# Fitting a minibinder to a HicB-like antitoxin domain

This site asks a binder to handle several kinds of chemistry at once. An exposed strand edge offers backbone hydrogen bonds, the helices beside it carry hydrophobic side chains, and mostly acidic residues border both. The problem is to cover the nonpolar surface without leaving polar groups buried and unpaired.

The target is a protein containing a HicB-like antitoxin domain of a toxin-antitoxin system, from the Patescibacteria group.

Target sequence: MNWLNSQSKIRVTELAVSLPVAFIEEGNTVIAYTPSLDLSTCGQNKTEAKKMFEEAVQIFFDDLVESDTVDEVLSGLGWKKDLKQASWVPPVVSQESIGVKVPALA

Starting minibinder, 69 residues: SRPRYYLAFARIPPDGGTRVILLSSDGSVSRIIEPDEQEAVYRELRERYAADNPALERALREFERIIRQ

This is the structural model for those sequences.
């Protein structure tokens, strides 16, 4: 089978969750990364990297649902259940800047 | 014209390995690449699609680092 063929996406009941995403410029590429899923994708620019990230996350969760591994995988990633809202809560992510020393130019 | 292709990677703790996800810029391709097809997909992407797509080249180097070792 040609692996370039399109696939149908299966949708399940979804709850909106906000994920922290770092966009990293690297040469002529942009990397999108979230620590919440340890998931990365890329694109030619930020707009494309964001689009690829959104699709990759959807595929990631669809796979967990299909394989019945949502609880195991999300718990292992530090997500917690909120039983009152019947939802998964991602681990808290905070940001700050930390001064570091780097080698001087030779 | 044809879409651009990319790979995404998700590491599954503790021992779930790395999911490799094939994506296209127009959304026509979005799927998990199973371990037994990863090498064939990697080779076709490198041979046919990587020369004019620096972001795909970057993803293929990541594949080499994580999957092919």
């Amino acid at each position: 089978m040609n692996w370039l063929n399109s696939q149908s996406k299966i949708r399940v009941t979804e709850l909106a969750v906000s994920l922290p995403v770092a966009f990293i410029e690297e040469g002529n590429t942009v990397i999108a990364y979230t620590p919440s899923l340890d998931l990365s994708t890329c694109g030619q620019n930020k707009t494309e990297a964001k689009k690829m990230f959104e699709e990759a996350v959807q595929i990631f969760f669809d796979d967990l649902v299909e394989s019945d591994t949502v609880d195991e995988v999300l718990s292992g990633l530090g997500w917690k259940k909120d039983l009152k809202q019947a939802s998964w809560v991602p681990p808290v992510v905070s940001q700050e800047s930390i001064g570091v020393k780097v080698p001087a130019l030779a | 014209s044809r879409p651009r292709y990319y790979l995404a990677f998700a590491r599954i703790p503790p021992d779930g390995g790395t999911r490799v996800i094939l994506l296209s810029s127009d959304g026509s391709v979005s799927r998990i690449i199973e371990p037994d097809e990863q090498e064939a997909v990697y080779r076709e992407l490198r041979e046919r699609y990587a020369a004019d797509n620096p972001a795909l080249e970057r993803a293929l180097r990541e594949f080499e680092r994580i999957i092919r070792q």

All structures and outcomes here come from computed models assessed at the interface, and none is measured. Mutations always refer to the binder. Each candidate is built from, and compared with, the best design so far, called the parent sequence.

## 1. R19M

Given R19M, the candidate is expected to surpass the parent sequence in binding the target. On the binder's second strand, R19 forms a salt bridge with target D63. Methionine gives up that pairing and lies against target F60 and D63, which suggests that a flexible nonpolar chain suits the edge of this hydrophobic patch better than a charge does. R19M is carried forward.

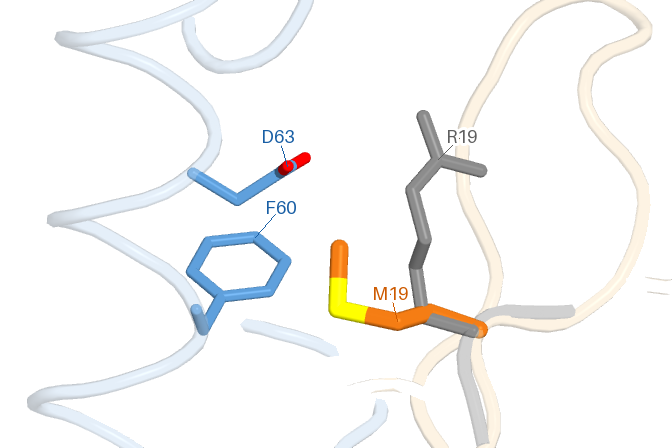
R19M beside target F60 and D63, with the old side chain gray, the new one orange and target residues blue. Each close-up shows one of several predicted models, with close polar atoms joined by dashes; the text goes by what most predictions agree on, which may be fewer bonds.

## 2. Y6F/I12M/I21L

Once Y6F/I12M/I21L is made, the predicted interaction is severely undermined. On the first strand, binder Y6 rests against target C42, G43, E48 and M52 and hydrogen-bonds to E48. Phenylalanine keeps only the packing with E48 and M52. Farther along, binder M12 adds target V73 to its F60 contact, while second-strand L21 still meets target A56 and I59. The missing hydroxyl is a plausible cause, but these mutations are not separated.

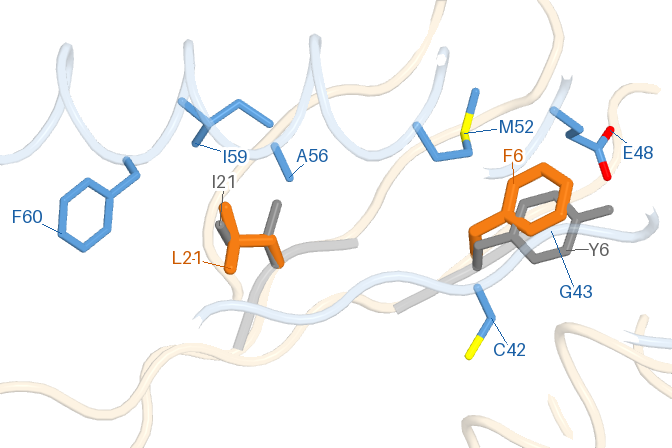
Y6F and I21L with target C42, G43, E48, M52, A56 and I59.

## 3. P54R

Introducing P54R is predicted to lower binding. Proline, in the binder's second helix, only grazes target T29, and arginine does little more with target N28 and T29. These contacts do not explain the loss. The parent sequence stays.

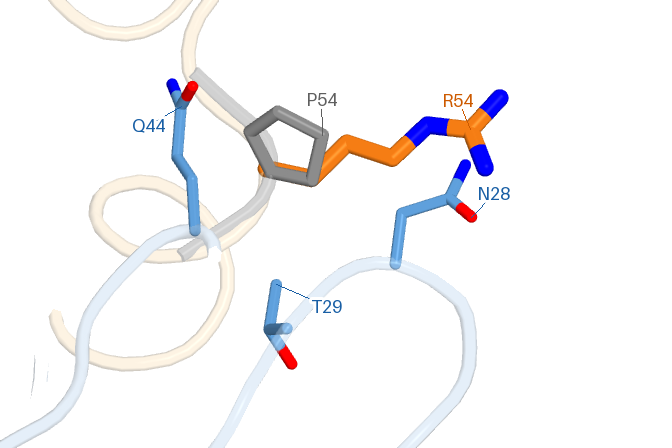
P54R near target N28, T29 and Q44.

## 4. S30T

The S30T mutation seems to do little to modelled binding. Serine and threonine both sit against target I59 from the third strand, so the extra methyl group appears to fit without adding much. It is not retained.

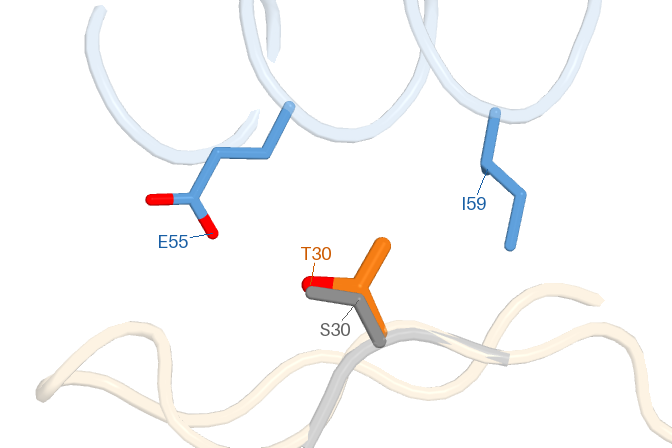
S30T beside target E55 and I59.

## 5. F9N/I12A/R58Y

For F9N/I12A/R58Y, the model expects binding to fall sharply. First-strand N9 keeps the backbone pairing with target S40 and adds a hydrogen bond to it. However, shortening binder I12 removes its contact with target F60. In the second helix, binder Y58 still packs against target E26 and I31 but cannot reproduce arginine's salt bridge to E26. Either loss could contribute, and the candidate is dropped.

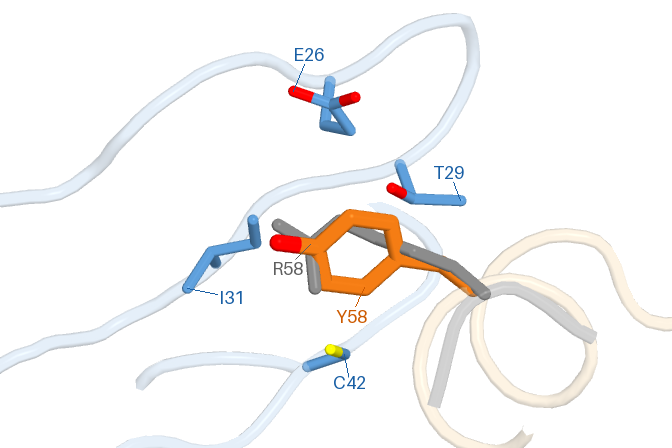
R58Y with target E26, T29, I31 and C42.

## 6. F9M/L23F/A55K

Given F9M/L23F/A55K, the candidate is expected to fall far short of the parent sequence in binding. In the parent, binder F9 pairs with the backbone of target S40, second-strand L23 nestles among target M52, E55 and A56, and second-helix A55 meets target T29, C42 and G43. The mutant cannot be placed reliably, so crowding by the larger residues at 23 and 55 remains a guess. Nothing is kept.

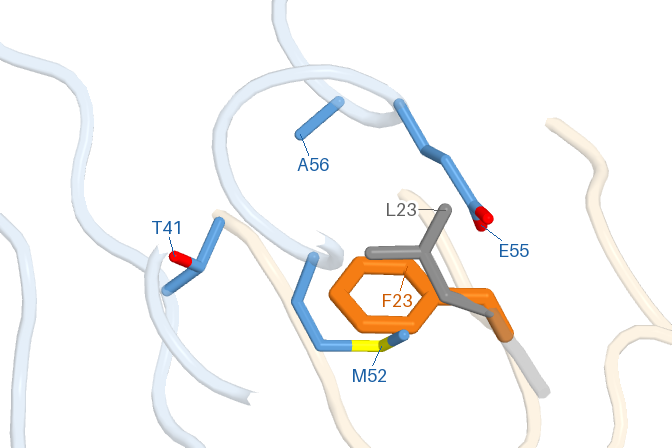
L23F with target T41, M52, E55 and A56.

## 7. P3V/P14A/A59Q

Once P3V/P14A/A59Q is made, the computed interaction is strengthened. Binder loop position 3 has no lasting target contact before or after. In another loop, A14 settles against target E72, which proline only brushed. Second-helix Q59 likewise turns a marginal contact with target C42 into packing.

Elsewhere, binder A8, I12 and A55 lose their packing against target T41, F60 and G43, respectively. The new contacts may outweigh those losses, though no single mutation can take the credit. All three join R19M in the parent sequence.

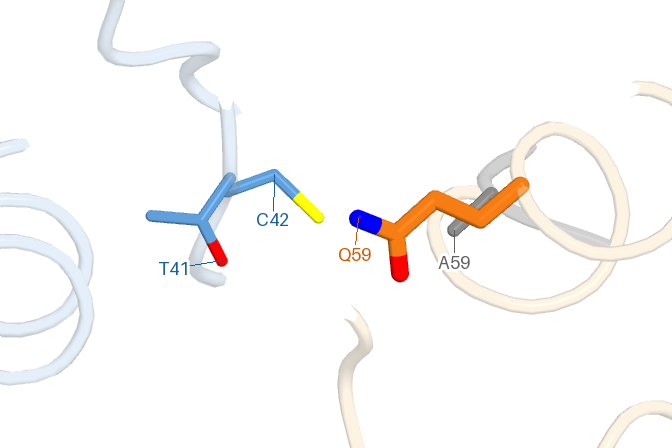
A59Q beside target T41 and C42.

## 8. L23D/G27V/S30L

Introducing L23D/G27V/S30L is predicted to lower binding greatly. Beforehand, binder L23 covers target M52, E55 and A56, loop residue G27 skims target K51 and E55, and binder S30 meets target I59. No dependable bound arrangement emerges afterward. Aspartate would put a negative charge on a largely nonpolar patch beside a glutamate, a reasonable suspect, although the other mutations may also matter. The set is discarded.

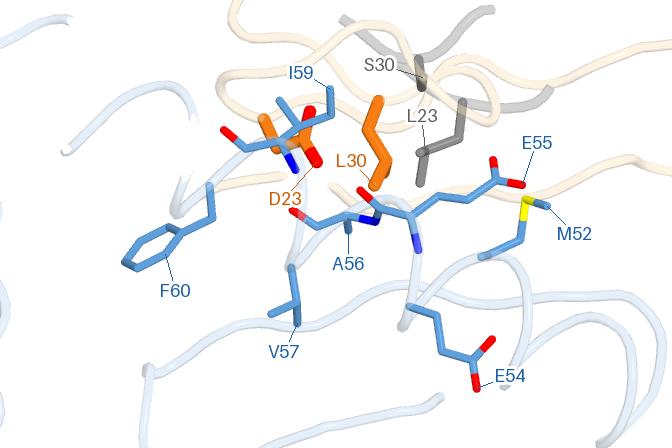
L23D and S30L laid onto the parent's pose, with target M52, E55, A56 and I59.

## 9. A8K

The A8K mutation seems to hurt predicted binding badly. Binder A8 lies in the first strand, lightly touching target S40, T41 and A56. With lysine, the model finds no convincing placement for the binder. The likely reading is that this spot between the target's strand and helix cannot house a long, charged side chain. Alanine stays.

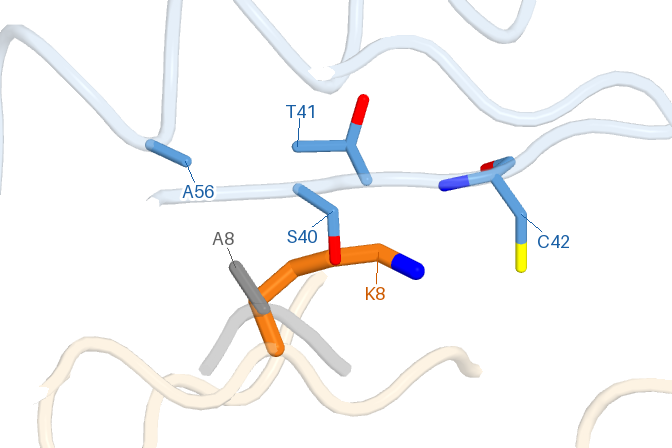
A8K with target S40, T41, C42 and A56.

## 10. S30N

For S30N, the model expects binding to hold about level. Asparagine keeps serine's contact with target I59, and binder I12 regains target F60 without a clear net benefit. Position 30 appears tolerant of small polar residues. The parent sequence is unchanged.

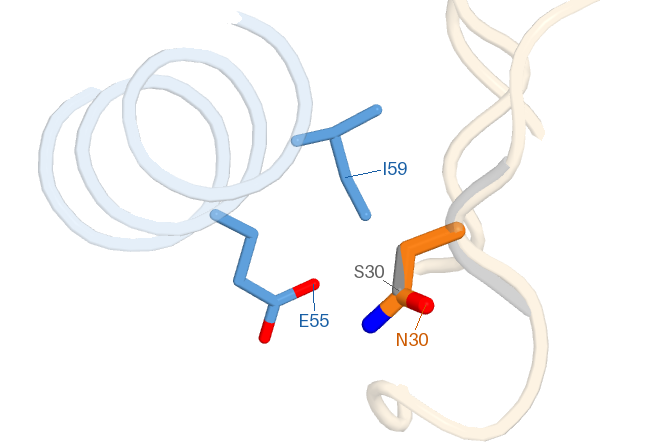
S30N beside target E55 and I59.

## 11. Y6F/S24Q/S28P

Given Y6F/S24Q/S28P, the candidate is expected to bind far less well than the parent sequence. Binder F6 preserves the ring's packing but loses tyrosine's hydrogen bonds to target E48 and the backbone of target Q44. Second-strand Q24, like serine, hardly reaches target M52 and E55, and loop position 28 stays unengaged. Binder A55 also loses its packing with target C42. Suspicion again falls on the hydroxyl, though proline could disturb the loop. None is retained.

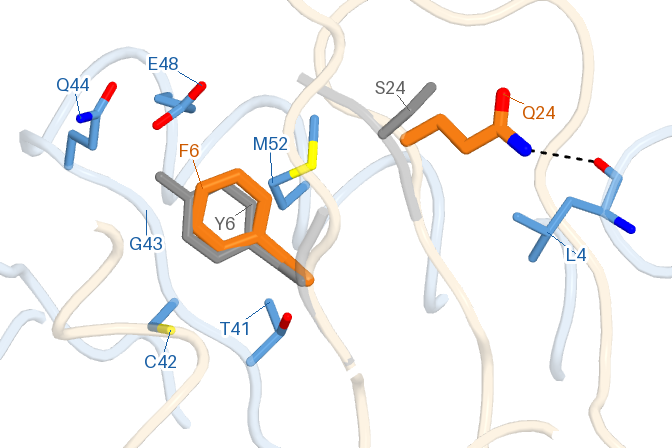
Y6F and S24Q with target C42, G43, Q44, E48 and M52.

## 12. A14N

Once A14N is made, the modelled interaction is roughly preserved. This binder loop residue trades packing against target E72 for a glancing contact with target G76, so the E72 contact looks dispensable. The parent sequence keeps alanine.

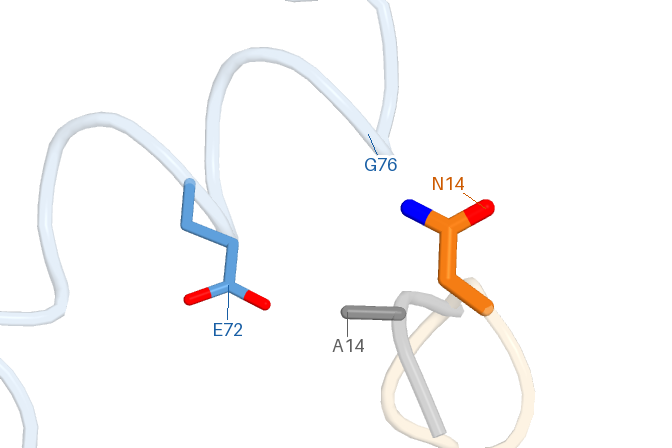
A14N near target E72 and G76.

## 13. A8E/S24N/A55V

Introducing A8E/S24N/A55V is predicted to lower binding steeply. In the parent, binder A8 lies close to target S40, T41 and A56, binder S24 brushes target M52 and E55, and binder A55 fits against target T29 and C42. The mutant complex is too uncertain to yield contacts. The result agrees with A8K in suggesting little room for a large charged residue, but does not isolate position 8. The candidate is dropped.

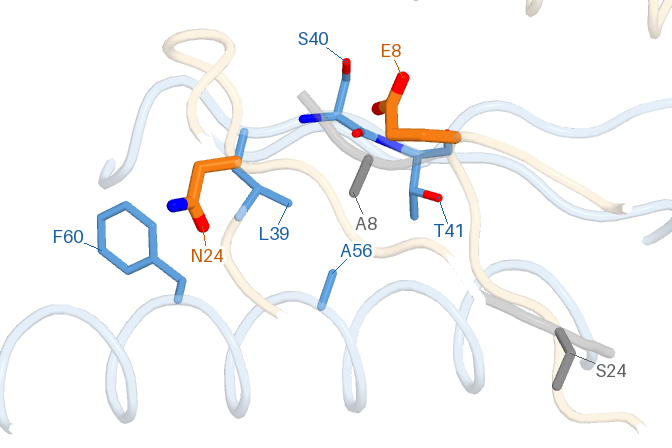
A8E and S24N laid onto the parent's pose, with target L39, S40, T41, A56 and F60.

## 14. Y6F/S24G/S30E

The Y6F/S24G/S30E combination seems to hurt computed binding severely. Binder F6 again keeps its packing while losing the hydrogen bonds to target Q44 and E48, and position 24 remains marginal. Binder E30 touches target I59 and now E55, bringing like charges together. Lost hydrogen bonding and added repulsion may both contribute. The parent sequence stands.

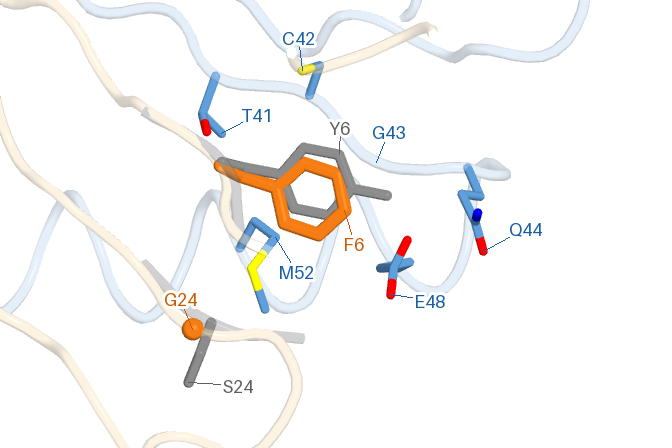
Y6F and S24G with target C42, G43, Q44, E48 and M52.

## 15. P13I

For P13I, the model expects binding to fall. Binder P13, in the loop after the first strand, rests on target G76 and L77, whereas isoleucine finds no stable contact. Proline's compact, rigid ring may hold the loop against this helix. New hydrogen bonds from binder R58 to target T29 and the E26 backbone apparently do not compensate. Proline stays.

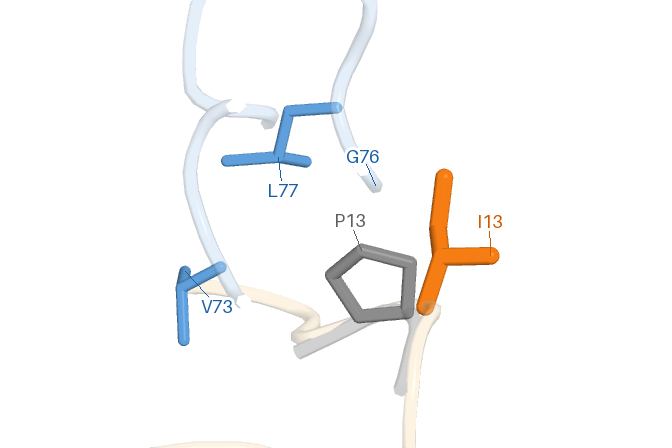
P13I near target V73, G76 and L77.

## 16. D15L/S25D/V29P

Given D15L/S25D/V29P, the candidate is expected to roughly equal the parent sequence in binding. Binder loop position 15, previously unengaged, now reaches target V73. In another loop, D25 loses the backbone hydrogen bond to target K51 and sits near the like charge of target E48. Third-strand position 29 has no persistent contact either way.

Elsewhere, binder I12 regains target F60 and binder S30 hydrogen-bonds to target E55, while binder R4 loses its salt bridge with target E48 and binder P13 leaves target G76. Gains and losses plausibly cancel, and the mutations are not adopted.

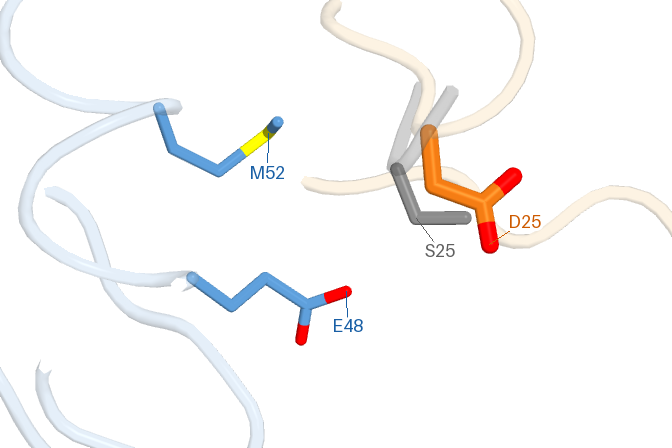
S25D near target E48 and M52.

## The resulting design

The best design is candidate 7, which carries P3V/P14A/R19M/A59Q. Its predicted binding is far better than that of the starting design, and its interface is modelled with confidence.

Final sequence: SRVRYYLAFARIPADGGTMVILLSSDGSVSRIIEPDEQEAVYRELRERYAADNPALERQLREFERIIRQ

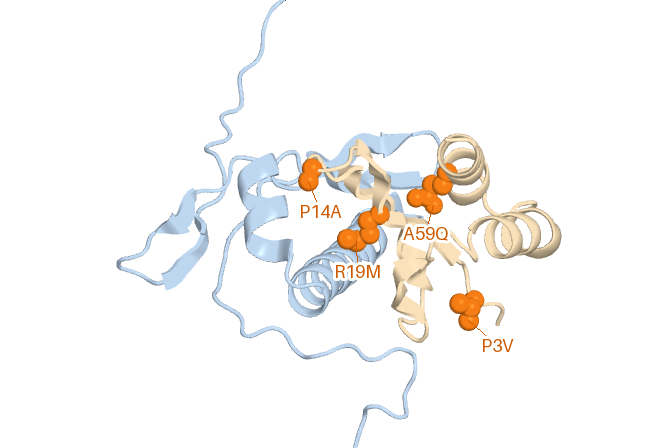
The final complex, with the target pale blue, the binder pale orange and side chains that differ from the start as orange spheres.

## What this target wants

The predictions favor a binder that extends the target's sheet, pairing the backbones of binder F9 and R11 with target S40 and D38. Nonpolar residues at binder positions 10, 12, 19, 21 and 23 cover the adjacent helices, and methionine at 19 is the only gain traced to a single mutation.

Around that core, the models favor tyrosine at binder position 6, with its hydroxyl reaching target Q44 and E48. Every candidate with Y6F fares far worse, though none tests it alone. They also favor a small residue at 8 and prolines at 13 and 54. Binder R4 and R58 supply salt bridges to target E48 and E26, while binder V3, A14 and Q59 are supported only as a group. Position 30 accepts small polar side chains.

The clearest thing to avoid is a long, charged residue at binder position 8. With less certainty, because the mutations come in combinations, the predictions also disfavor extra bulk at 55, an aromatic or acidic residue at 23, and an acid at 30 facing target E55.